Student: The target is probable cold shock protein A: MAQGVVKWFNSEKGFGFIAQDNGGPDVFVHYSAVSGSGFRSLDEGQRVEFEIGQGQKGPQAQGVRVI

The starting minibinder is: SMEVEEIFEEIMEAIGDYVKSADAVEVVVEIAEKIADDALMSKKEKKEFVRRARDEAKKRAEKGEGDNEDEVARALAGVKARVQERVRNQ

The predicted pose of the binder on its target:
């Protein structure tokens, strides 16, 4: 379980990056990884909780929740 | 500089043949901008770096098969993370 801040998110393309609180490298996030119903989108500056999972092309955020 | 050229080569290698559409070209451009920022390129360096990335991505997209936006973004995320680690280790 990791925490961070959405550094950048392109709402038209549906992906972006999360700056991790732990100082590690930015983590890729796709809109489909956002938990819940309704809008699956993120905004720059939102604080999130997430897991880092292994995707087909490397690590990416999973189970992303705005907190 | 040599660091900028190395990063450019990593981007071009990472995107491989994934860039098949104008939408994928825009993904390369957007993420190249972020990589340039993470690499602490000057405004002048960044502008030229991004322009080069756009031009090369457009050449690849001329074949125009399918939608690979997510694959391009995921491939470039790896380059971005490596650039960030290099900067931290300097």
């Amino acid at each position: 379980m990791a925490q961070g801040v959405v550094k950048w998110f392109n709402s038209e393309k549906g992906f972006g990056f999360i700056a991790q609180d732990n100082g590690g490298p930015d983590v890729f996030v796709h809109y489909s990884a956002v938990s819940g119903s309704g809008f699956r989108s993120l905004d720059e500056g939102q604080r999130v909780e997430f897991e880092i999972g292994q995707g087909q092309k490397g690590p990416q955020a999973q189970g992303v929740r705005v907190i | 500089s040599m660091e900028v050229e190395e990063i450019f080569e990593e981007i071009m290698e990472a995107i491989g043949d994934y860039v098949k559409s104008a939408d994928a070209v825009e993904v390369v451009v957007e993420i190249a901008e972020k990589i340039a920022d993470d690499a602490l390129m000057s405004k002048k360096e960044k502008k030229e770096f991004v322009r080069r990335a756009r031009d090369e991505a457009k050449k690849r997209a001329e074949k125009g098969e399918g939608d690979n936006e997510d694959e391009v973004a995921r491939a470039l995320a790896g380059v971005k993370a490596r650039v960030q680690e290099r900067v931290r280790n300097q």

All structures and binding outcomes here come from computation, not experiment.

Does Glu30Ile/Asp38Trp/Ala73Ile/Arg74Asn in the binder weaken predicted binding?

Tutor: Glu30 meets target Trp8 and Asn10, Asp38 pairs with target Lys7, Ala73 lies against target Phe15 and Phe28, and Arg74 reaches target Phe28, Lys57 and Gln60. Yes, predicted binding falls sharply, and no reliable pose emerges to show why. The start remains the incumbent, the design each variant builds on until one improves on it.

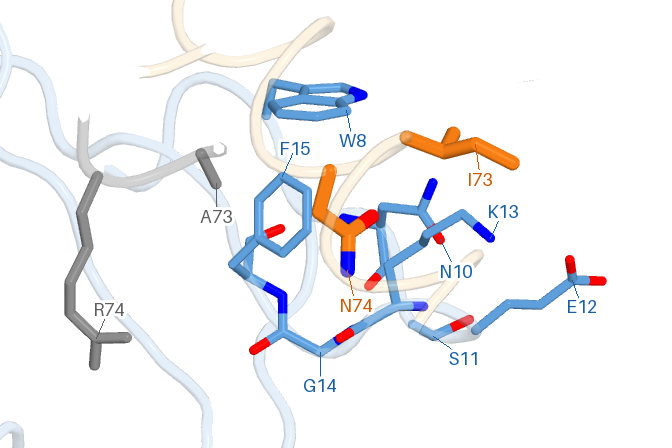
Arg74Asn and Ala73Ile are overlaid on the earlier pose, with old side chains gray, new ones orange and target residues, including Trp8 and Phe15, blue. Only one of the repeated predictions is pictured each time, with dashes for its possible hydrogen bonds; only those that persist from model to model count as bonds in the text.

Student: Would the binder be predicted to bind better or worse after Asp38Gln/Ala73Trp/Arg74Ser/Gln84Lys?

Tutor: Three of those positions recur, joined by Gln84, which hydrogen-bonds to target Asp26. Much worse, the prediction says, again without a dependable pose. Both variants enlarge Ala73, possibly crowding the target's phenylalanines, but neither isolates that change.

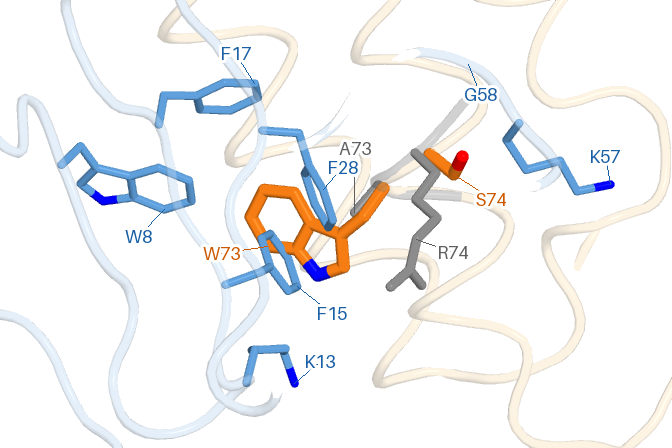
Ala73Trp and Arg74Ser are overlaid on the earlier pose, with target Phe15, Phe17 and Phe28.

Student: Is the Lys34Leu/Glu69Tyr variant expected to bind worse?

Tutor: Lys34, in helix 2, rests on target Trp8, while loop residue Glu69 forms a salt bridge with target Lys13. No, it is predicted to bind better and becomes the incumbent. Leu34 touches both Trp8 and Phe17 of the target, and Tyr69 lies along target Lys13. Leucine plausibly suits those aromatic rings, though either change could explain the gain.

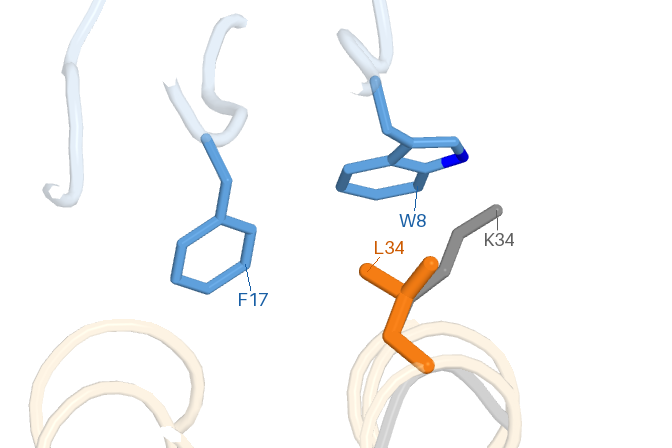
Lys34Leu is shown beside target Trp8 and Phe17.

Student: Is Leu34Val/Arg74Lys predicted to bind less well than the incumbent?

Tutor: Leu34 spans those two rings, and Arg74, in helix 4, hydrogen-bonds to target Gln60. Yes, far less well in the model. Val34 keeps only target Trp8, and Lys74 keeps its packing but loses the hydrogen bond. Shorter reach may matter at either position.

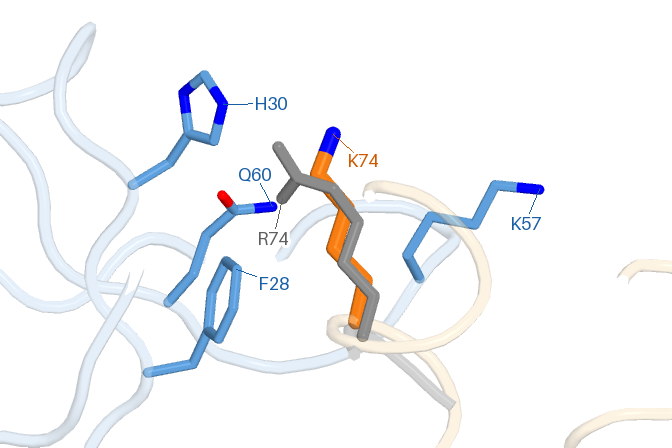
Arg74Lys is shown with target Phe28, Lys57 and Gln60.

Student: Describe how Asp38Ser/Arg74Glu is modelled to bind compared with the incumbent.

Tutor: Asp38 bridges to target Lys7, despite the like charge of target Asp26 nearby, and Arg74 bonds to target Gln60. Predicted binding is much weaker. Ser38 makes no lasting contact, Glu74 retains only packing on target Phe28 and Lys57, and binder Ile31 leaves target Phe17. Either lost polar link could contribute.

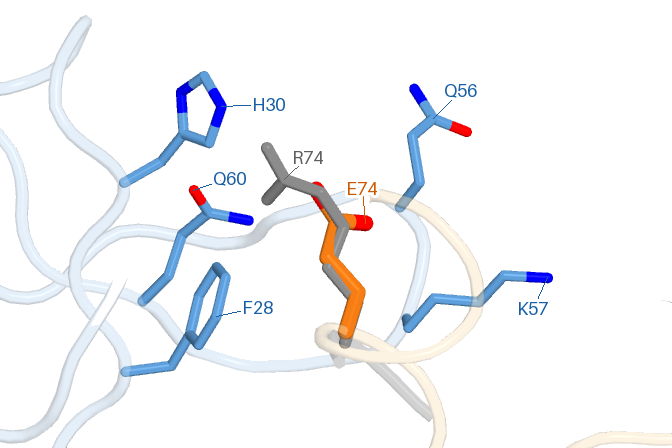
Arg74Glu appears with target Phe28, Lys57 and Gln60.

Student: Does Glu26Asp/Arg74Glu/Lys80Trp/Gln84Lys weaken predicted binding?

Tutor: Besides Arg74's contacts, Glu26 pairs with target Lys13, Lys80 lies on target Phe17, and both Lys80 and Gln84 engage target Asp26. Yes, computed binding drops steeply, leaving no trustworthy pose. Replacing both partners of that aspartate is one possible cause.

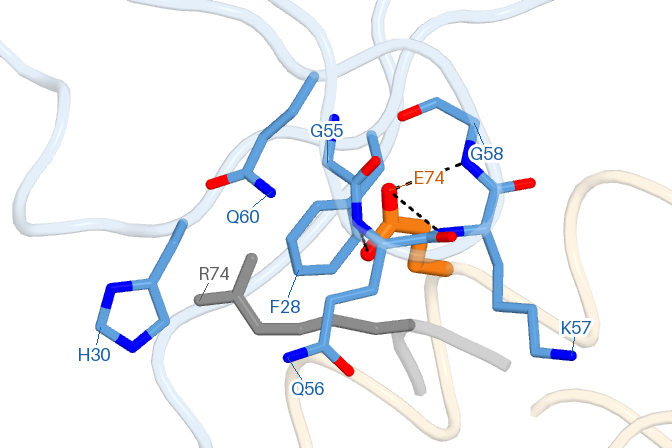
Arg74Glu is drawn with target Phe28, His30 and Lys57.

Student: Would computed binding be better or worse after Lys59Arg/Glu71Asp/Arg74Glu/Glu85Leu?

Tutor: Lys59 has no stable target contact, Glu71 grazes target Lys57, Arg74 holds target Gln60, and Glu85 skims target Pro25. Better, by prediction, so all four changes carry forward. Asp71 and binder Tyr18 now pack against target Lys57, while Leu85 and binder Ala81 meet target Pro25. Glu74 stays against target Phe28 and Lys57. Acids near lysine and leucine against proline make chemical sense, and Arg74's hydrogen bond is evidently dispensable here.

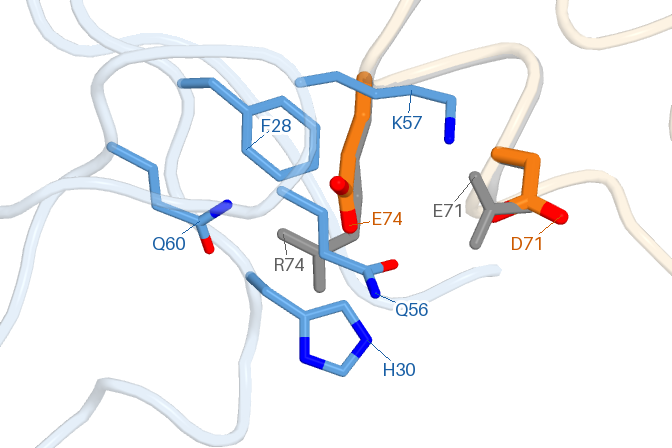
Arg74Glu and Glu71Asp are shown with target Phe28 and Lys57.

Student: Is Glu3Ser/Phe49Leu expected to bind worse?

Tutor: Neither Glu3, in a loop, nor Phe49, in helix 3, consistently touches the target. No, predicted binding is about equal. Their replacements also stay out of the interface, and the incumbent stands.

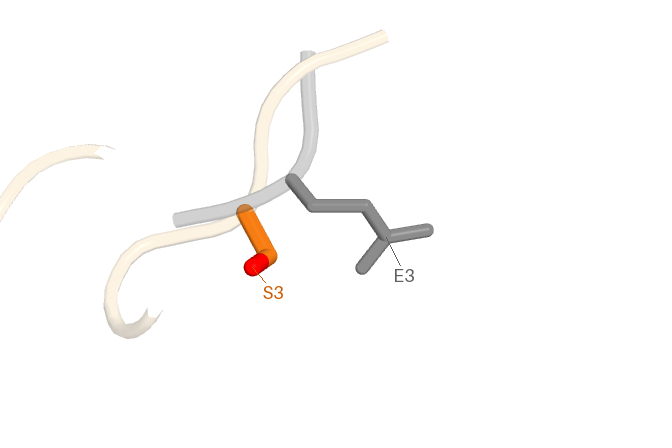
Glu3Ser is shown with no target residue close enough to draw.

Student: Is Glu3Ser/Tyr18Leu/Phe49Leu/Asn68Ser expected to bind less well than the incumbent?

Tutor: Of these, only loop residue Tyr18 has a steady partner, target Lys57. No, it is predicted to bind better and takes over. Leu18 only brushes that lysine and Ser68 has no regular contact, but binder Tyr69 gains a hydrogen bond to target Lys13's backbone. Since Glu3Ser/Phe49Leu alone looks neutral, the changes at 18 or 68 probably help, perhaps by adjusting a loop.

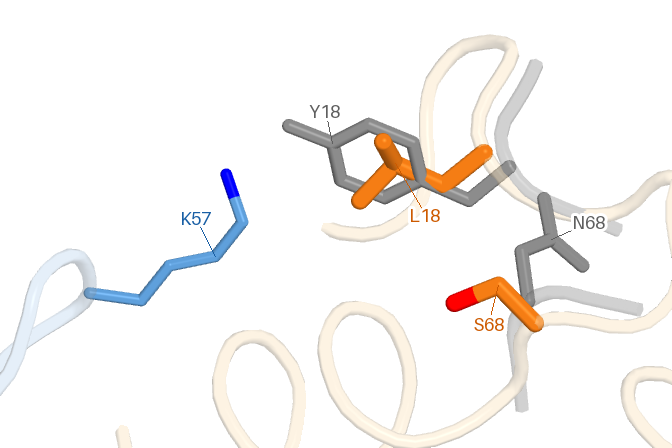
Tyr18Leu and Asn68Ser are shown with target Lys57.

Student: How is Asp70Ser/Leu85Ser predicted to bind compared with the incumbent?

Tutor: Asp70 hydrogen-bonds to target His30, and Leu85 covers target Pro25. It is expected to bind far more weakly. Ser70 loses the histidine, Ser85 scarcely reaches the proline, and binder Tyr69's backbone bond disappears. Serine may be too short at either site.

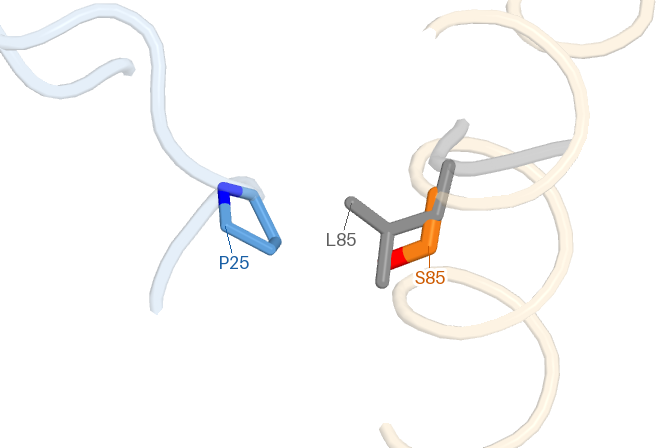
Leu85Ser is shown beside target Pro25.

Student: Does Ile31Leu/Leu34Lys/Tyr69Glu/Lys80Phe weaken modelled binding?

Tutor: Ile31, Leu34 and Lys80 all touch target Phe17, and Tyr69 holds target Lys13. Yes, greatly, according to the prediction. Leu31 touches target Trp8 and Phe15 instead, Lys34 keeps only the tryptophan, and Glu69 restores its salt bridge. Phe80 retains target Phe17 but cannot pair with target Asp26. Thinner coverage of that ring and the lost charge pair may outweigh the new contacts.

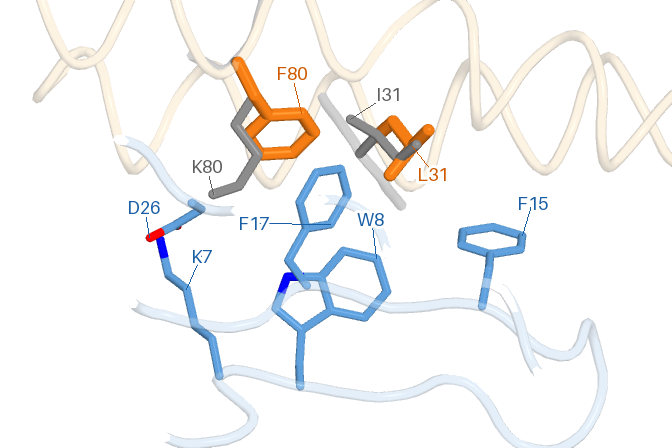
Lys80Phe and Ile31Leu appear with target Trp8, Phe15, Phe17 and Asp26.

Student: Would predicted binding be better or worse after Glu30Ser/Leu34Met/Asp70Ser/Lys80Phe?

Tutor: Glu30, Asp70 and Lys80 make polar links to target Asn10, His30 and Asp26 respectively, and Leu34 sits on the aromatic patch. Far worse, computationally, with no convincing pose. Losing several polar partners could explain it, so methionine cannot be judged separately.

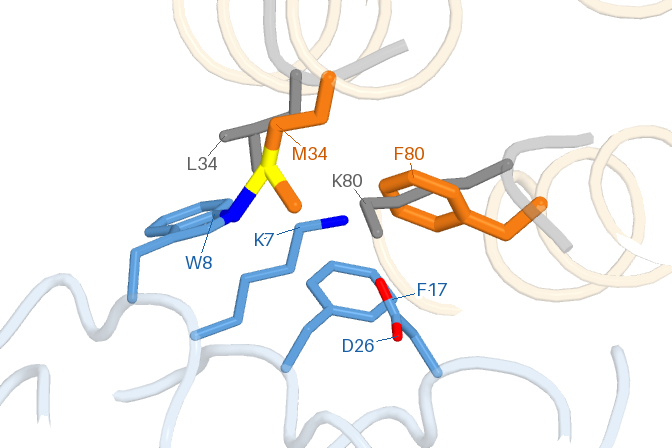
Lys80Phe and Leu34Met appear with target Trp8, Phe17 and Asp26.

Student: Is Leu18Gly/Asp23Glu/Glu74Leu/Ala81Arg predicted to bind worse?

Tutor: Leu18 grazes target Lys57, Asp23 meets target Lys13, Glu74 lies on target Phe28 and Lys57, and Ala81 touches target Pro25. No, about equally in the model, so the incumbent stays. Gly18 and Glu23 make less contact, Arg81 keeps the proline, and Leu74 extends its packing to target Gln60. Binder Asp71 gains a salt bridge to target Lys57, so gains and losses may cancel.

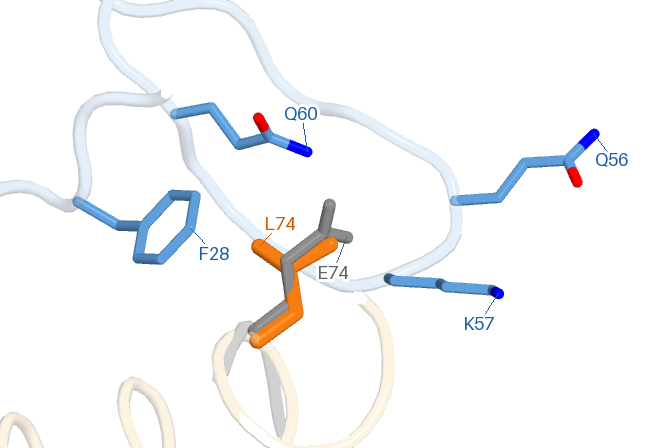
Glu74Leu is shown with target Phe28, Lys57 and Gln60.

Student: Is Asp38Glu/Asp71Arg expected to bind less well than the incumbent?

Tutor: Asp38 pairs with target Lys7, and Asp71 rests against target Lys57. Yes, predicted binding is much poorer. Glu38 preserves the salt bridge, but Arg71 loses contact, and binder Ile31 and Ala81 slip off target Phe17 and Pro25 respectively. Repulsion between arginine and target Lys57 is plausible, though the longer Glu38 may also contribute.

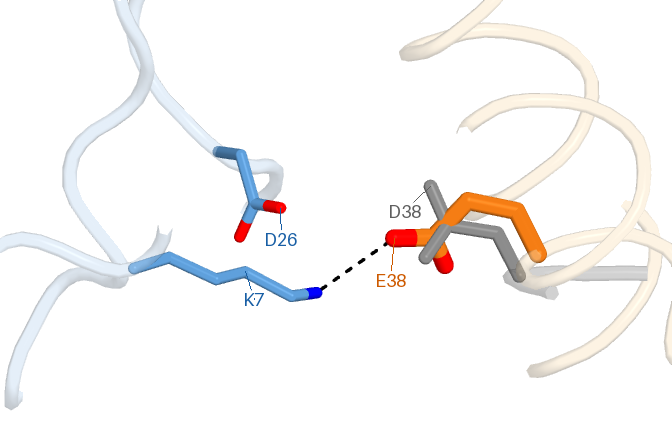
Asp38Glu is shown with target Lys7 and Asp26.

Student: Describe how the predicted binding of Ile31Leu/Asp55Glu/Tyr69Glu/Lys80Thr compares with the incumbent's.

Tutor: Ile31 contacts target Phe15 and Phe17, Tyr69 target Lys13, and Lys80 target Phe17 and Asp26, while Asp55 has no steady target partner. Modelled binding is far weaker, and the pose is uncertain. An earlier losing variant also changes 31, 69 and 80, suggesting that at least one matters.

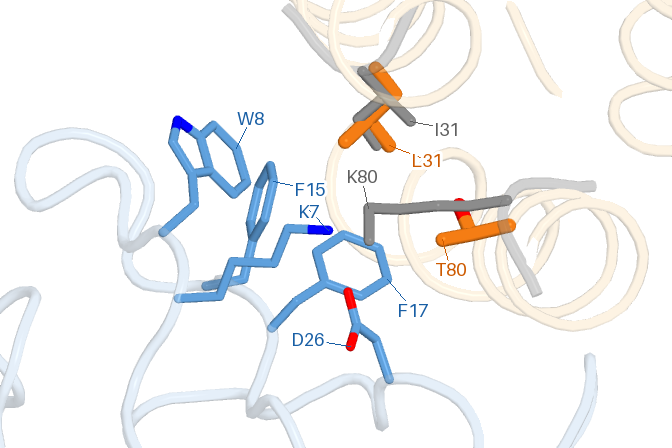
Lys80Thr and Ile31Leu appear with target Phe15, Phe17 and Asp26.

Student: Does Leu34Lys/Asp71Glu/Glu74Gln/Arg88Ala weaken computed binding?

Tutor: Leu34 spans target Trp8 and Phe17, Asp71 and Glu74 touch target Lys57, and Arg88 just reaches target Gly23. Yes, the predicted loss is large. Gln74 gains a hydrogen bond to target Gln60, but Lys34 loses the phenylalanine, Glu71 hardly meets the lysine, Ala88 has no partner, and binder Tyr69's backbone bond goes. Every variant replacing Leu34 fares badly, which suggests it matters, although it never changes alone.

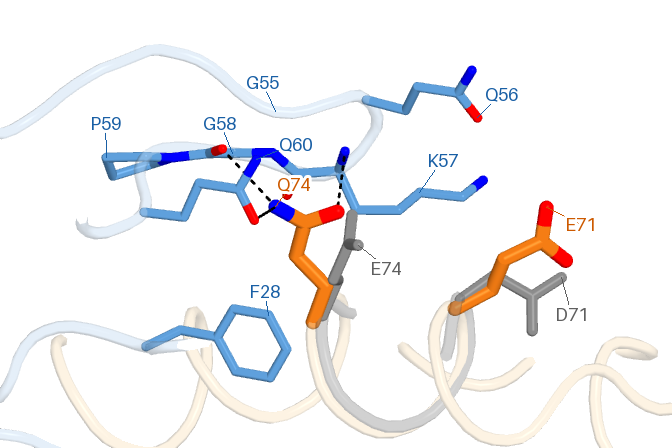
Glu74Gln and Asp71Glu appear with target Phe28, Lys57 and Gln60.

Student: Which design is best overall?

Tutor: The one combining Lys34Leu/Glu69Tyr, Lys59Arg/Glu71Asp/Arg74Glu/Glu85Leu and Glu3Ser/Tyr18Leu/Phe49Leu/Asn68Ser. It is predicted to bind far better than the start, with a confidently modelled interface.

Its sequence is: SMSVEEIFEEIMEAIGDLVKSADAVEVVVEIAELIADDALMSKKEKKELVRRARDEAKRRAEKGEGDSYDDVAEALAGVKARVQLRVRNQ

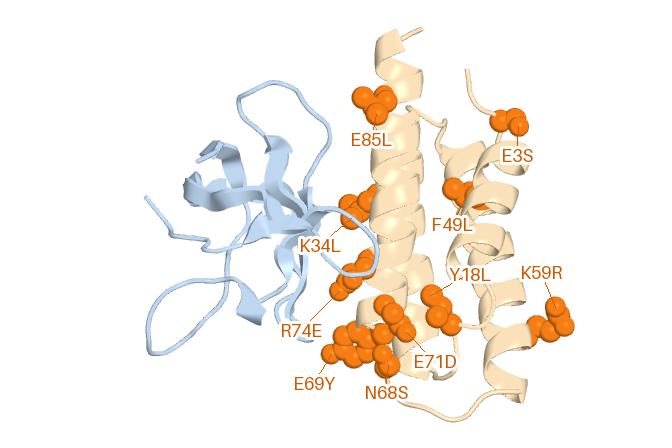
The final complex shows the target in pale blue and the binder in pale orange, with side chains that differ from the start as orange spheres.

Student: What does this target want from a binder?

Tutor: The predictions favor nonpolar side chains over the target's strand residues Trp8, Phe15, Phe17 and Phe28. The binder supplies Val27, Ile31 and Leu34 from helix 2, and the small Ala73 and Ala77 from helix 4. Its Leu85 covers target Pro25, and its Tyr69 both packs against and hydrogen-bonds to target Lys13.

Around that patch, they favor polar partners: Glu30 for target Asn10, Asp38 for target Lys7, Asp70 for target His30, Asp71 for target Lys57, and Lys80 and Gln84 for target Asp26. Binder position 74 seems more flexible, with arginine, glutamate and leucine each appearing in a competitive design.

They argue against bulk at binder position 73, positive charge at 71, a shorter or charged residue at 34, and stripping away the polar partners. Because every variant combines changes, each of these preferences remains an inference.